# Mutating a nanobody against a Flavobacterium DUF7660 protein

Target sequence: MDDDSNELHDALQNIKSRSDFEAFMNALVKDYTENKETWDNDTLKSFLEALHGFNYNSENDRPSWKAFGEMLYAARLYE

Starting nanobody (VHH): EVQLVESGGGVVQPGGSLRLSCVASRIDYEFKLMAWYRQTPGNQRDWLATISRSGTTHYADSVKGRFTVSRDNAKNTVYLQMNSLRPEDTALYYCRDWVYDYWGQGTLVTVSS

Folding the sequences together gives this model.
Amino acid sequence: MDDDSNELHDALQNIKSRSDFEAFMNALVKDYTENKETWDNDTLKSFLEALHGFNYNSENDRPSWKAFGEMLYAARLYE
Amino acid sequence: EVQLVESGGGVVQPGGSLRLSCVASRIDYEFKLMAWYRQTPGNQRDWLATISRSGTTHYADSVKGRFTVSRDNAKNTVYLQMNSLRPEDTALYYCRDWVYDYWGQGTLVTVSS
């Protein structure tokens, strides 16, 4: 896993607990800092709109640390 | 709502190539965040590649340089071009719509002589 995209997705896939989610959040902040050009939604407004749209369409009614991570990962790219 | 169907799997020799397709059935539904995964018996699904609506792509290290994800908006289709196939690429291949968490039924790829 040699680039930041792989690190972020690996962190996402490994989420089982709050501490795994914390590691994912660290990777997400790093990804924004280092790979902002790969984010379709790179402003606060666009990212918040993506979070809203994802949740509106998802219909997942079972909150979990993994589900939160998947939403945040997708918000970089959704819409 | 969205129907996902994978195709293009088959038997191929090591070093060979295959192109998988995933059809999202509704032209009035713009592609969401789409991904390819694969699964071997007894194991979890492994992520391979992700493609956004704008065409931004990300790859797992195990397939980077060998696999290419792409999309054709006119055909409402996502592709996975697989080159330099190895026996360890033998698996059931799935496409996924991340928002709705829809998965296709999978298309089988067997890499063997």

The target is a DUF7660 domain-containing protein from Flavobacterium, possibly just one domain of it. Both chains are numbered sequentially, without an antibody numbering scheme.

The site combines helices and loops. The nanobody's CDR1 lies against the target's Ala74, Leu77 and Tyr78, while CDR2 reaches the target's Thr38, Asp40, Leu77 and Glu79. CDR3 meets target residues including Phe54, Asn57, Glu70 and Tyr73, and the framework touches the target's N-terminal stretch.

Nothing here is measured: the structures are computed, and each change in binding reflects how a structure prediction model rates that mutant's interface. Every mutant is built on the running best and compared with it.

## CDR2 and its neighbors around Asp40 and Leu77

H58D in CDR2 and V99A in CDR3 are together predicted to strengthen binding. Binder His58 rests against the target's Leu77, whereas Asp58 forms a salt bridge with target Arg76 and hydrogen bonds to target Asn6 and Tyr73. The smaller Ala99 keeps valine's contacts with target Phe54 and Tyr78 but lets go of Asn57. The new polar network is a plausible source of the gain, though the two effects cannot be separated. Both mutations enter the running best.

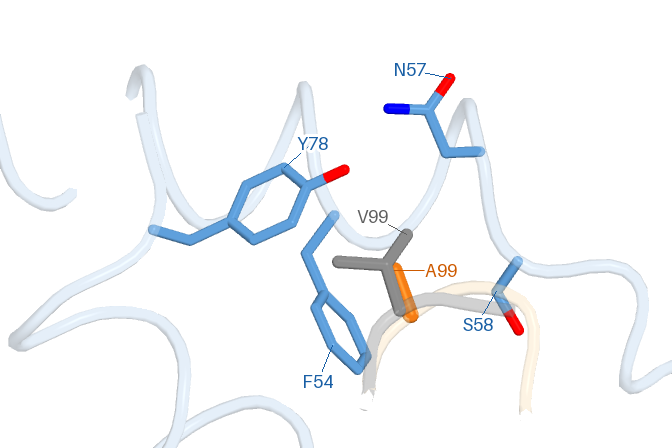
V99A beside target Phe54, Asn57, Ser58 and Tyr78, with the old side chain in gray, the new one in orange and target residues in blue. In every panel, a dashed line is a polar contact in that particular model; a bond that most other predictions lack is treated as absent in the text.

With S52D in CDR2, predicted affinity falls sharply. Binder Ser52 hydrogen bonds to the target's Asp40 and touches Leu77, but the mutant cannot be placed reliably on the target. A likely reason is that aspartate brings a larger, negative group up against another carboxylate.

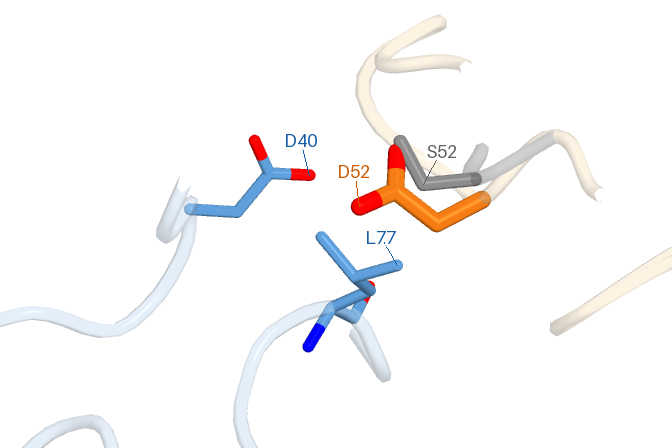
S52D overlaid on the earlier design's pose, with target Asp40 and Leu77.

At the same position, S52G is predicted to be harmless. Glycine gives up the hydrogen bond to target Asp40 and only grazes Leu77. That bond therefore looks dispensable, which suggests that aspartate's problem is what it adds. With no gain, the running best keeps Ser52.

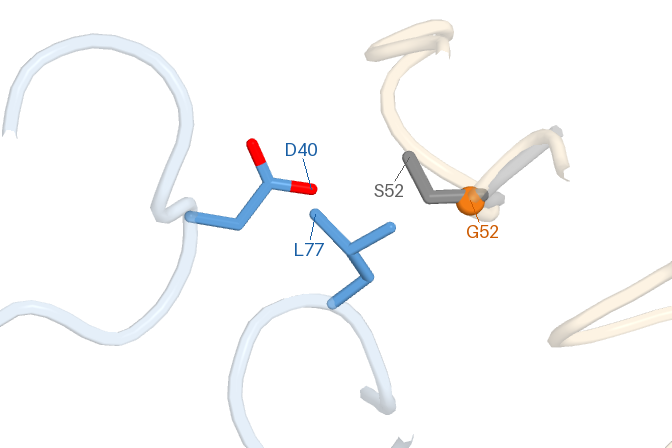
S52G near target Asp40 and Leu77.

Y59T, further along CDR2, leaves predicted affinity about the same. Binder residue 59 hydrogen bonds to the target's Asn6 through its backbone, which threonine does just as tyrosine does. The ring seems to add little to the interface, and the mutation is not carried forward.

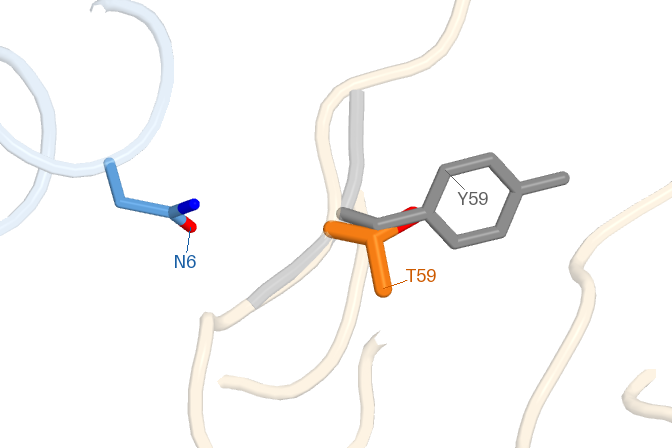
Y59T next to target Asn6.

Pairing K32P in CDR1 with D58Y is predicted to destabilize the complex severely. No trustworthy binding geometry emerges. In the running best, Lys32 lies against target Tyr78 and Asp58 links target Asn6, Tyr73 and Arg76. A bulky, neutral tyrosine cannot keep the salt bridge, and proline may distort CDR1, so either could be responsible.

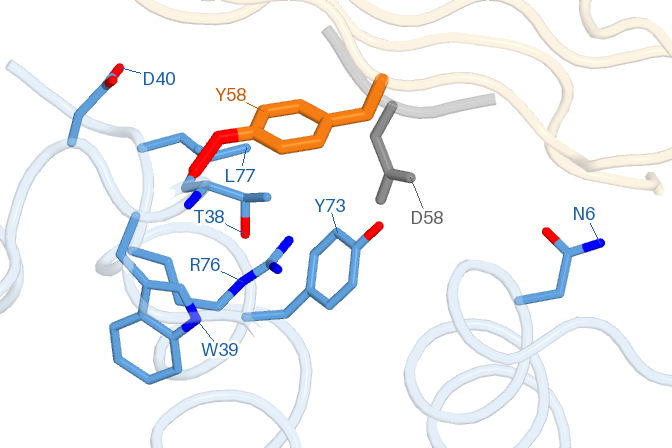
D58Y among target Asn6, Thr38, Trp39, Asp40, Tyr73, Arg76 and Leu77.

L33I in CDR1 plus Y102S in CDR3 is predicted to weaken binding greatly. Binder Leu33 covers the target's Ala74, Leu77 and Tyr78, while binder Tyr102 just brushes target Glu59. The mutant's position on the target is too uncertain to read contacts from. Isoleucine branches closer to the backbone and may fit the hydrophobic patch poorly, but Tyr102 could also support the nanobody's own loop.

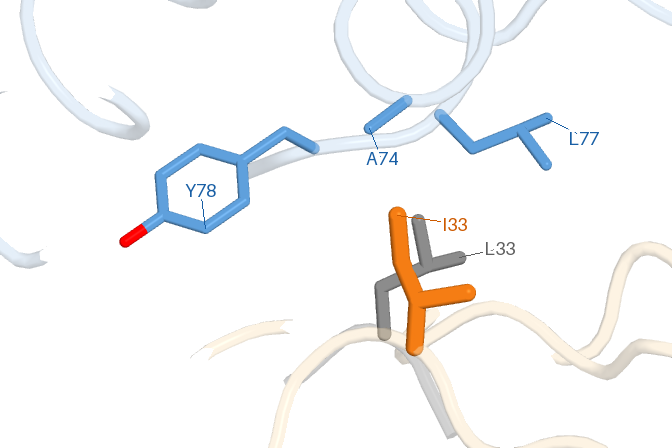
L33I facing target Ala74, Leu77 and Tyr78.

Predicted affinity falls when T56I in CDR2 accompanies R96P in CDR3. Binder Thr56 hydrogen bonds to target Asp40 and leans on Leu77, and binder Arg96 forms a salt bridge with target Glu70. The mutant has no dependable modelled arrangement, but neither new side chain could make those polar interactions, and proline also constrains the base of CDR3.

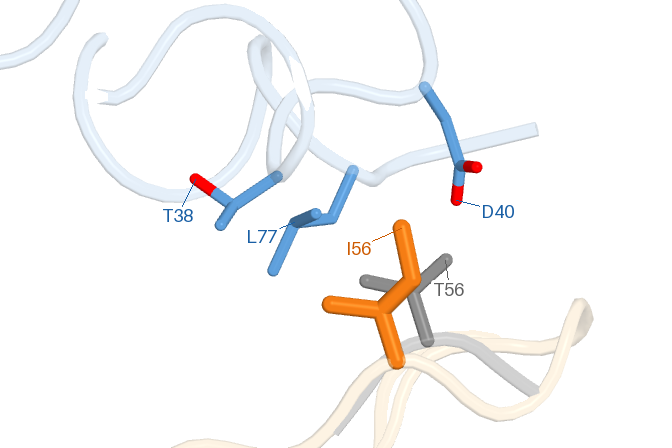
T56I with target Thr38, Asp40 and Leu77.

## CDR3 near Glu59, and the CDR1 and CDR2 loops

Two prolines, E30P in CDR1 and Y100P in CDR3, are predicted to boost binding. Binder residue 30 has no consistent target contact in either form. Tyr100 touches and hydrogen bonds to target Asn57, whereas Pro100 sits against target Glu59. Binder Ala99 now reaches Asn57, and binder Thr50 gains a hydrogen bond to target Tyr73, though binder Trp98 loses touch with target Phe54. The prolines may stiffen the loops in a useful shape, and removing Glu30 may reduce repulsion from an acidic target. Neither is tested alone, and both join the running best.

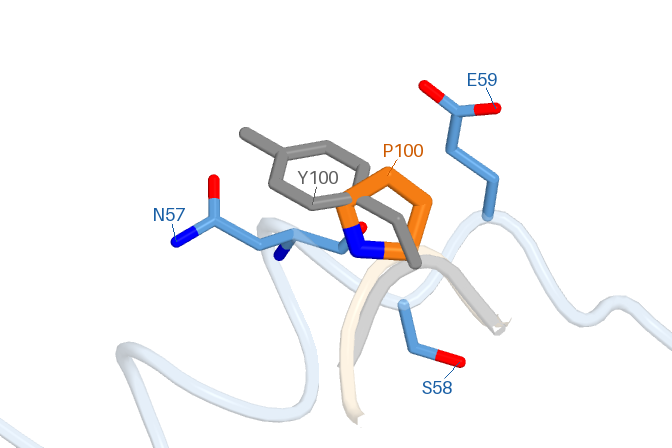
Y100P alongside target Asn57, Ser58 and Glu59.

The combination of L33Y and CDR2's S54R is predicted to be very harmful. Binder Tyr33 touches the same target residues as leucine: Ala74, Leu77 and Tyr78. Arg54 replaces serine's hydrogen bond to target Asp40 with a simple contact and adds a salt bridge to target Glu79. Meanwhile, binder Asp58 loses its salt bridge to Arg76, and binder Thr50 its bond to Tyr73. The larger side chains may shift the nanobody enough that the new ion pair cannot compensate.

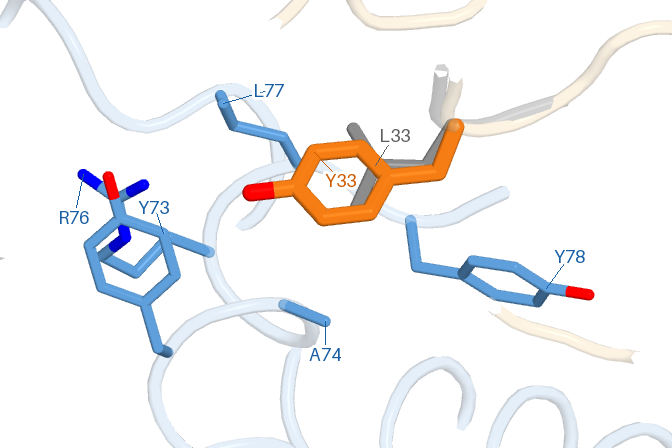
L33Y against target Tyr73, Ala74, Arg76, Leu77 and Tyr78.

T56V on its own is predicted to diminish binding. Valine has nearly threonine's shape, with a methyl in place of the hydroxyl. It stays against target Leu77 and also touches Thr38, but the hydrogen bond to target Asp40 is gone. This close comparison suggests that the hydroxyl matters at binder position 56, in keeping with the earlier isoleucine mutant.

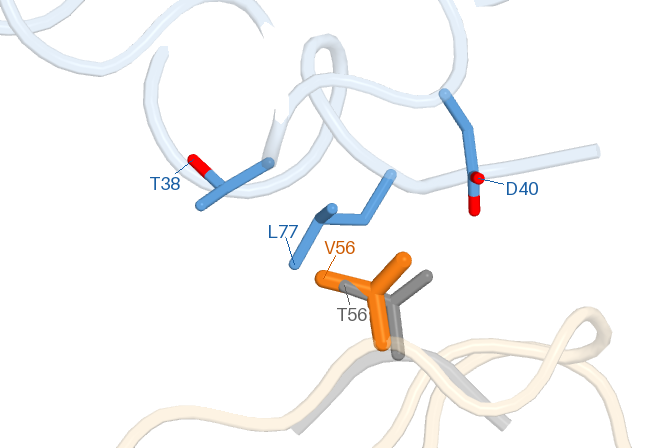
T56V near target Thr38, Asp40 and Leu77.

For R53N in CDR2 with D101F in CDR3, predicted affinity falls steeply. Binder Arg53 only skims the target's Glu79, while Asn53 contacts it and forms a hydrogen bond. Binder residue 101 has no persistent target contact before or after, and binder Thr50 loses its bond to target Tyr73. These contacts do not explain so large a drop. Lost positive charge near Glu79 or an altered CDR3 shape might contribute.

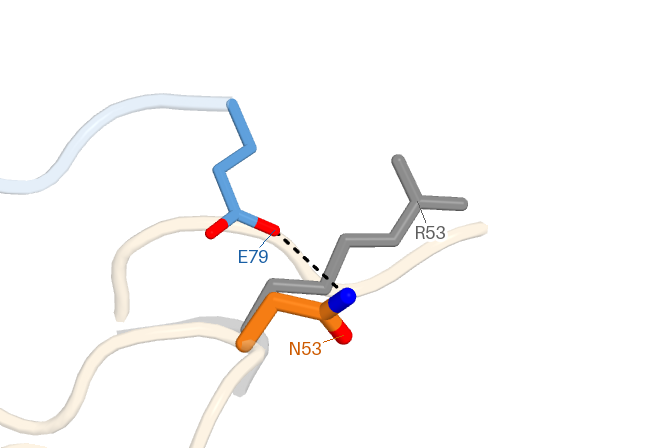
R53N beside target Glu79.

## Around Tyr73, Arg76 and Tyr78

D58H with A99P is predicted to weaken binding. Restoring histidine trades the salt bridge to target Arg76 and the hydrogen bond to Tyr73 for contacts with target Thr38 and Leu77, including a bond to the Thr38 backbone. Binder Pro99 keeps alanine's contacts with target Phe54, Asn57 and Tyr78. Binder Thr50 and Tyr59 also lose their hydrogen bonds. The result fits a role for Asp58, but the proline may share the blame.

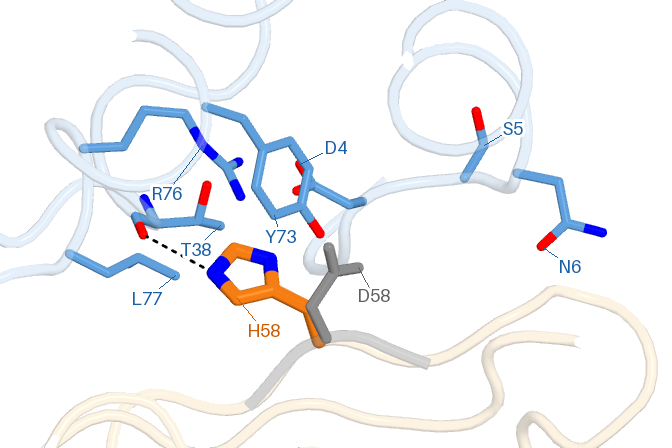
D58H amid target Asp4, Ser5, Asn6, Thr38, Tyr73, Arg76 and Leu77.

Together, L33V and Y59I are predicted to destabilize the complex. The shorter Val33 still touches target Leu77 and Tyr78 but no longer reaches Ala74, and binder Ile59 loses the backbone hydrogen bond to target Asn6. Since threonine is tolerated at 59, poorer coverage of the hydrophobic patch is a reasonable suspect, though an unproven one.

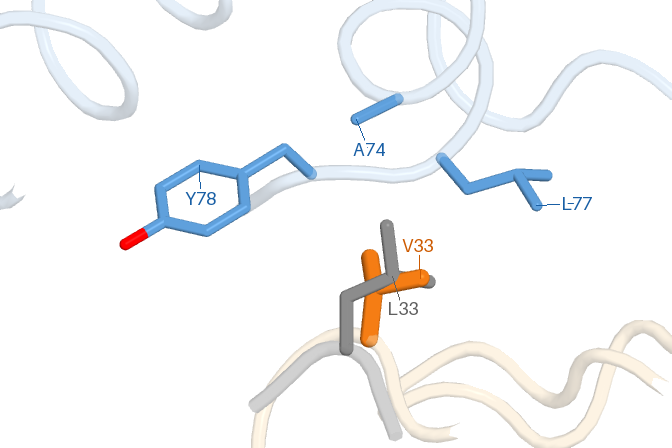
L33V with target Ala74, Leu77 and Tyr78.

The glycine pair K32G and Y59G has little effect on predicted binding. Binder residue 32 loses its contact with target Tyr78, as does binder Ala99, and Gly59 comes only fleetingly near target Asp3 and Asn6. Elsewhere, the backbone of binder Arg45 gains a hydrogen bond to target Gln13. Neither original side chain appears essential, although losses and gains may cancel. The running best is unchanged.

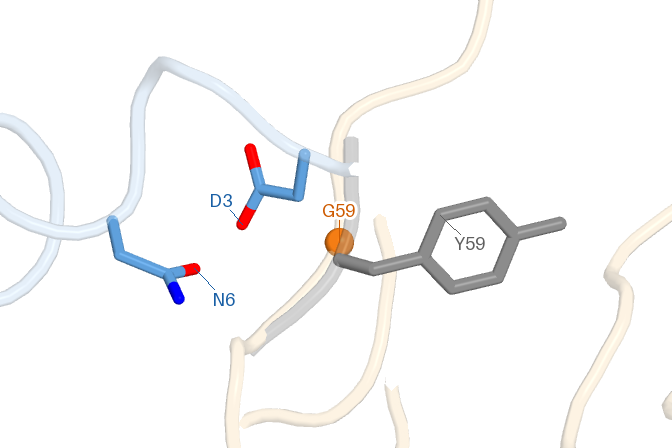
Y59G near target Asp3 and Asn6.

## CDR3 at Phe54, and CDR2 at Asp40

W98Y in CDR3 is predicted to be helpful. Binder Trp98 lies against the target's Leu12, Glu70 and Tyr73, while Tyr98 leaves these and meets target Phe54. The smaller ring may settle more comfortably against that aromatic partner, although the contacts alone do not show why this is preferable. As the only mutation, it earns the credit and becomes part of the running best.

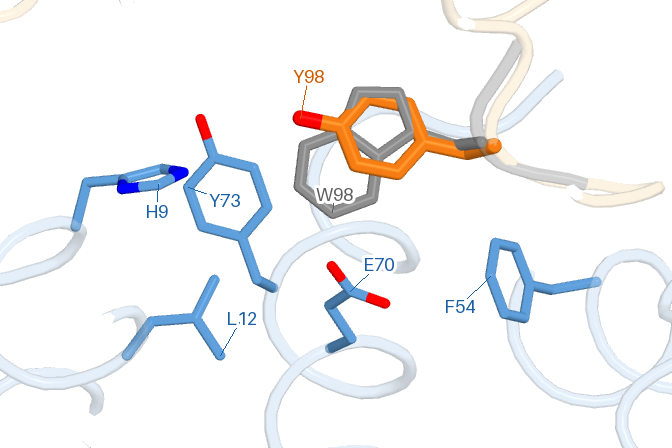
W98Y among target His9, Leu12, Phe54, Glu70 and Tyr73.

Combining T56K and D58I in CDR2 is predicted to diminish binding. Binder Lys56 makes a salt bridge to target Asp40 and stretches across Thr38, Trp39 and Leu77. Ile58, however, only brushes the target, giving up the salt bridge to Arg76 and the hydrogen bonds to Asn6 and Tyr73. Binder Thr50 loses its bond to Tyr73 too. The lysine's pairing apparently cannot replace that network, and its own effect remains unknown.

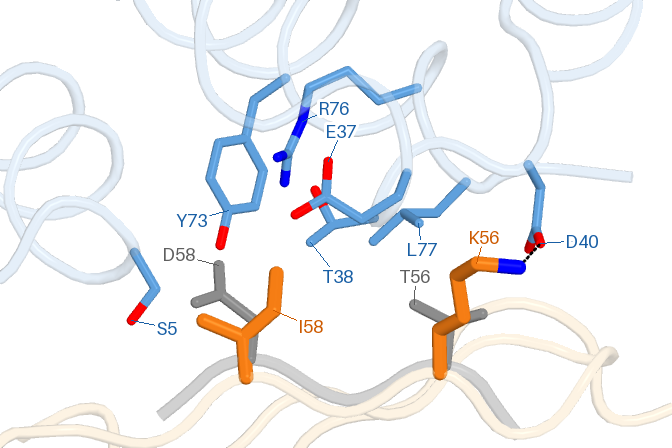
T56K and D58I with target Ser5, Glu37, Thr38, Asp40, Tyr73, Arg76 and Leu77.

Predicted affinity falls a long way with S52K and P100L. The running best has Ser52 against target Asp40 and Leu77, and Pro100 against target Glu59, but the mutant finds no convincing placement. Lysine's charge should suit Asp40, so its length may be the obstacle, consistent with glycine being tolerated and aspartate not. Losing proline's rigidity in CDR3 could also account for the result.

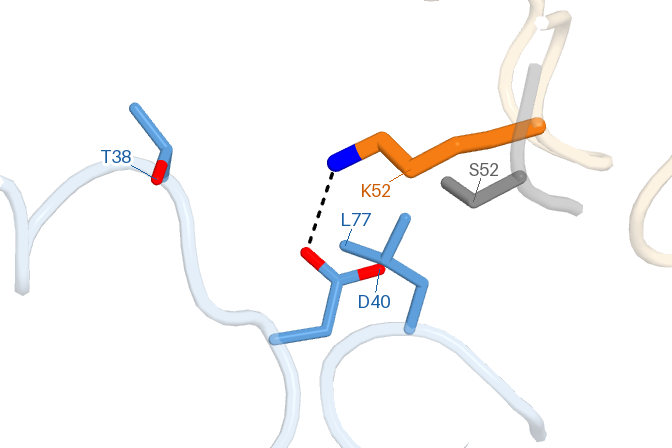
S52K by target Thr38, Asp40 and Leu77.

A99P alone is predicted to weaken binding substantially. Proline keeps alanine's contacts with target Phe54, Asn57 and Tyr78 and adds target Ser58, while binder Leu33 loses touch with Tyr78. Those modest changes hardly explain the size of the drop. A proline directly before Pro100 may force CDR3 into a less suitable shape, which could also contribute to the earlier result with D58H. Ala99 stays.

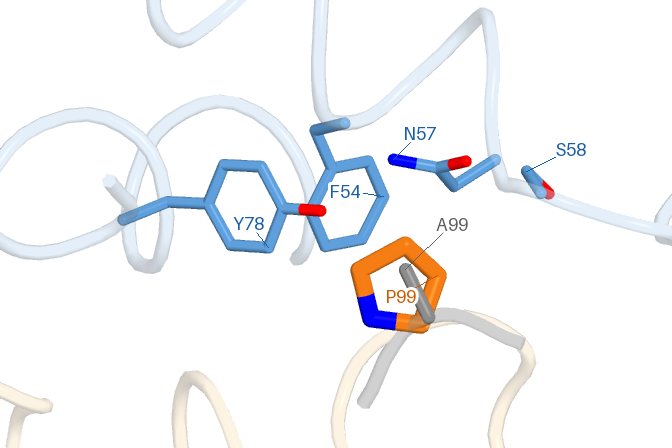
A99P beside target Phe54, Asn57, Ser58 and Tyr78.

## What the target wants from a binder

The best design overall carries E30P, H58D, W98Y, V99A and Y100P. It is predicted to bind far more strongly than the starting nanobody, with moderate confidence in the modelled interface.

Final sequence: EVQLVESGGGVVQPGGSLRLSCVASRIDYPFKLMAWYRQTPGNQRDWLATISRSGTTDYADSVKGRFTVSRDNAKNTVYLQMNSLRPEDTALYYCRDYAPDYWGQGTLVTVSS

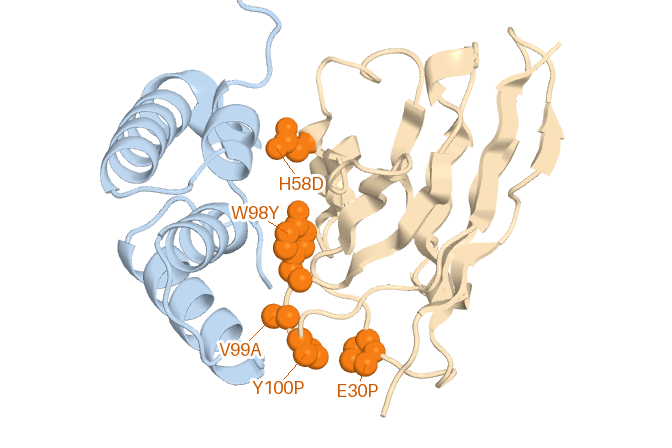
The final complex, with the target in pale blue, the binder in pale orange and side chains that differ from the start as orange spheres.

In CDR2, the predictions favor compact polar side chains. Aspartate at binder position 58 pairs with target Arg76 and bonds to Asn6 and Tyr73, and every mutant replacing it fares worse, though always with a second mutation. Binder position 56 favors threonine over valine, probably for its bond to target Asp40. Position 52 accepts serine or glycine, suggesting a need for smallness. Binder Ser54 and Thr50 add hydrogen bonds to target Asp40 and Tyr73, respectively.

Against the target's hydrophobic surfaces, the predictions favor leucine at binder position 33 over Ala74, Leu77 and Tyr78, with evidence only from paired mutations. They also favor tyrosine at 98 against Phe54 and alanine at 99, followed by Pro100, which arrives together with Pro30. Binder Arg96 keeps its salt bridge to target Glu70, while positions 32 and 59 appear more forgiving.

The predictions argue against aspartate at 52, valine at 56 and proline at 99, and less directly against bulky side chains in CDR2 near the target's Asp40. They do not favor a new salt bridge that comes at the expense of the network around target Tyr73 and Arg76.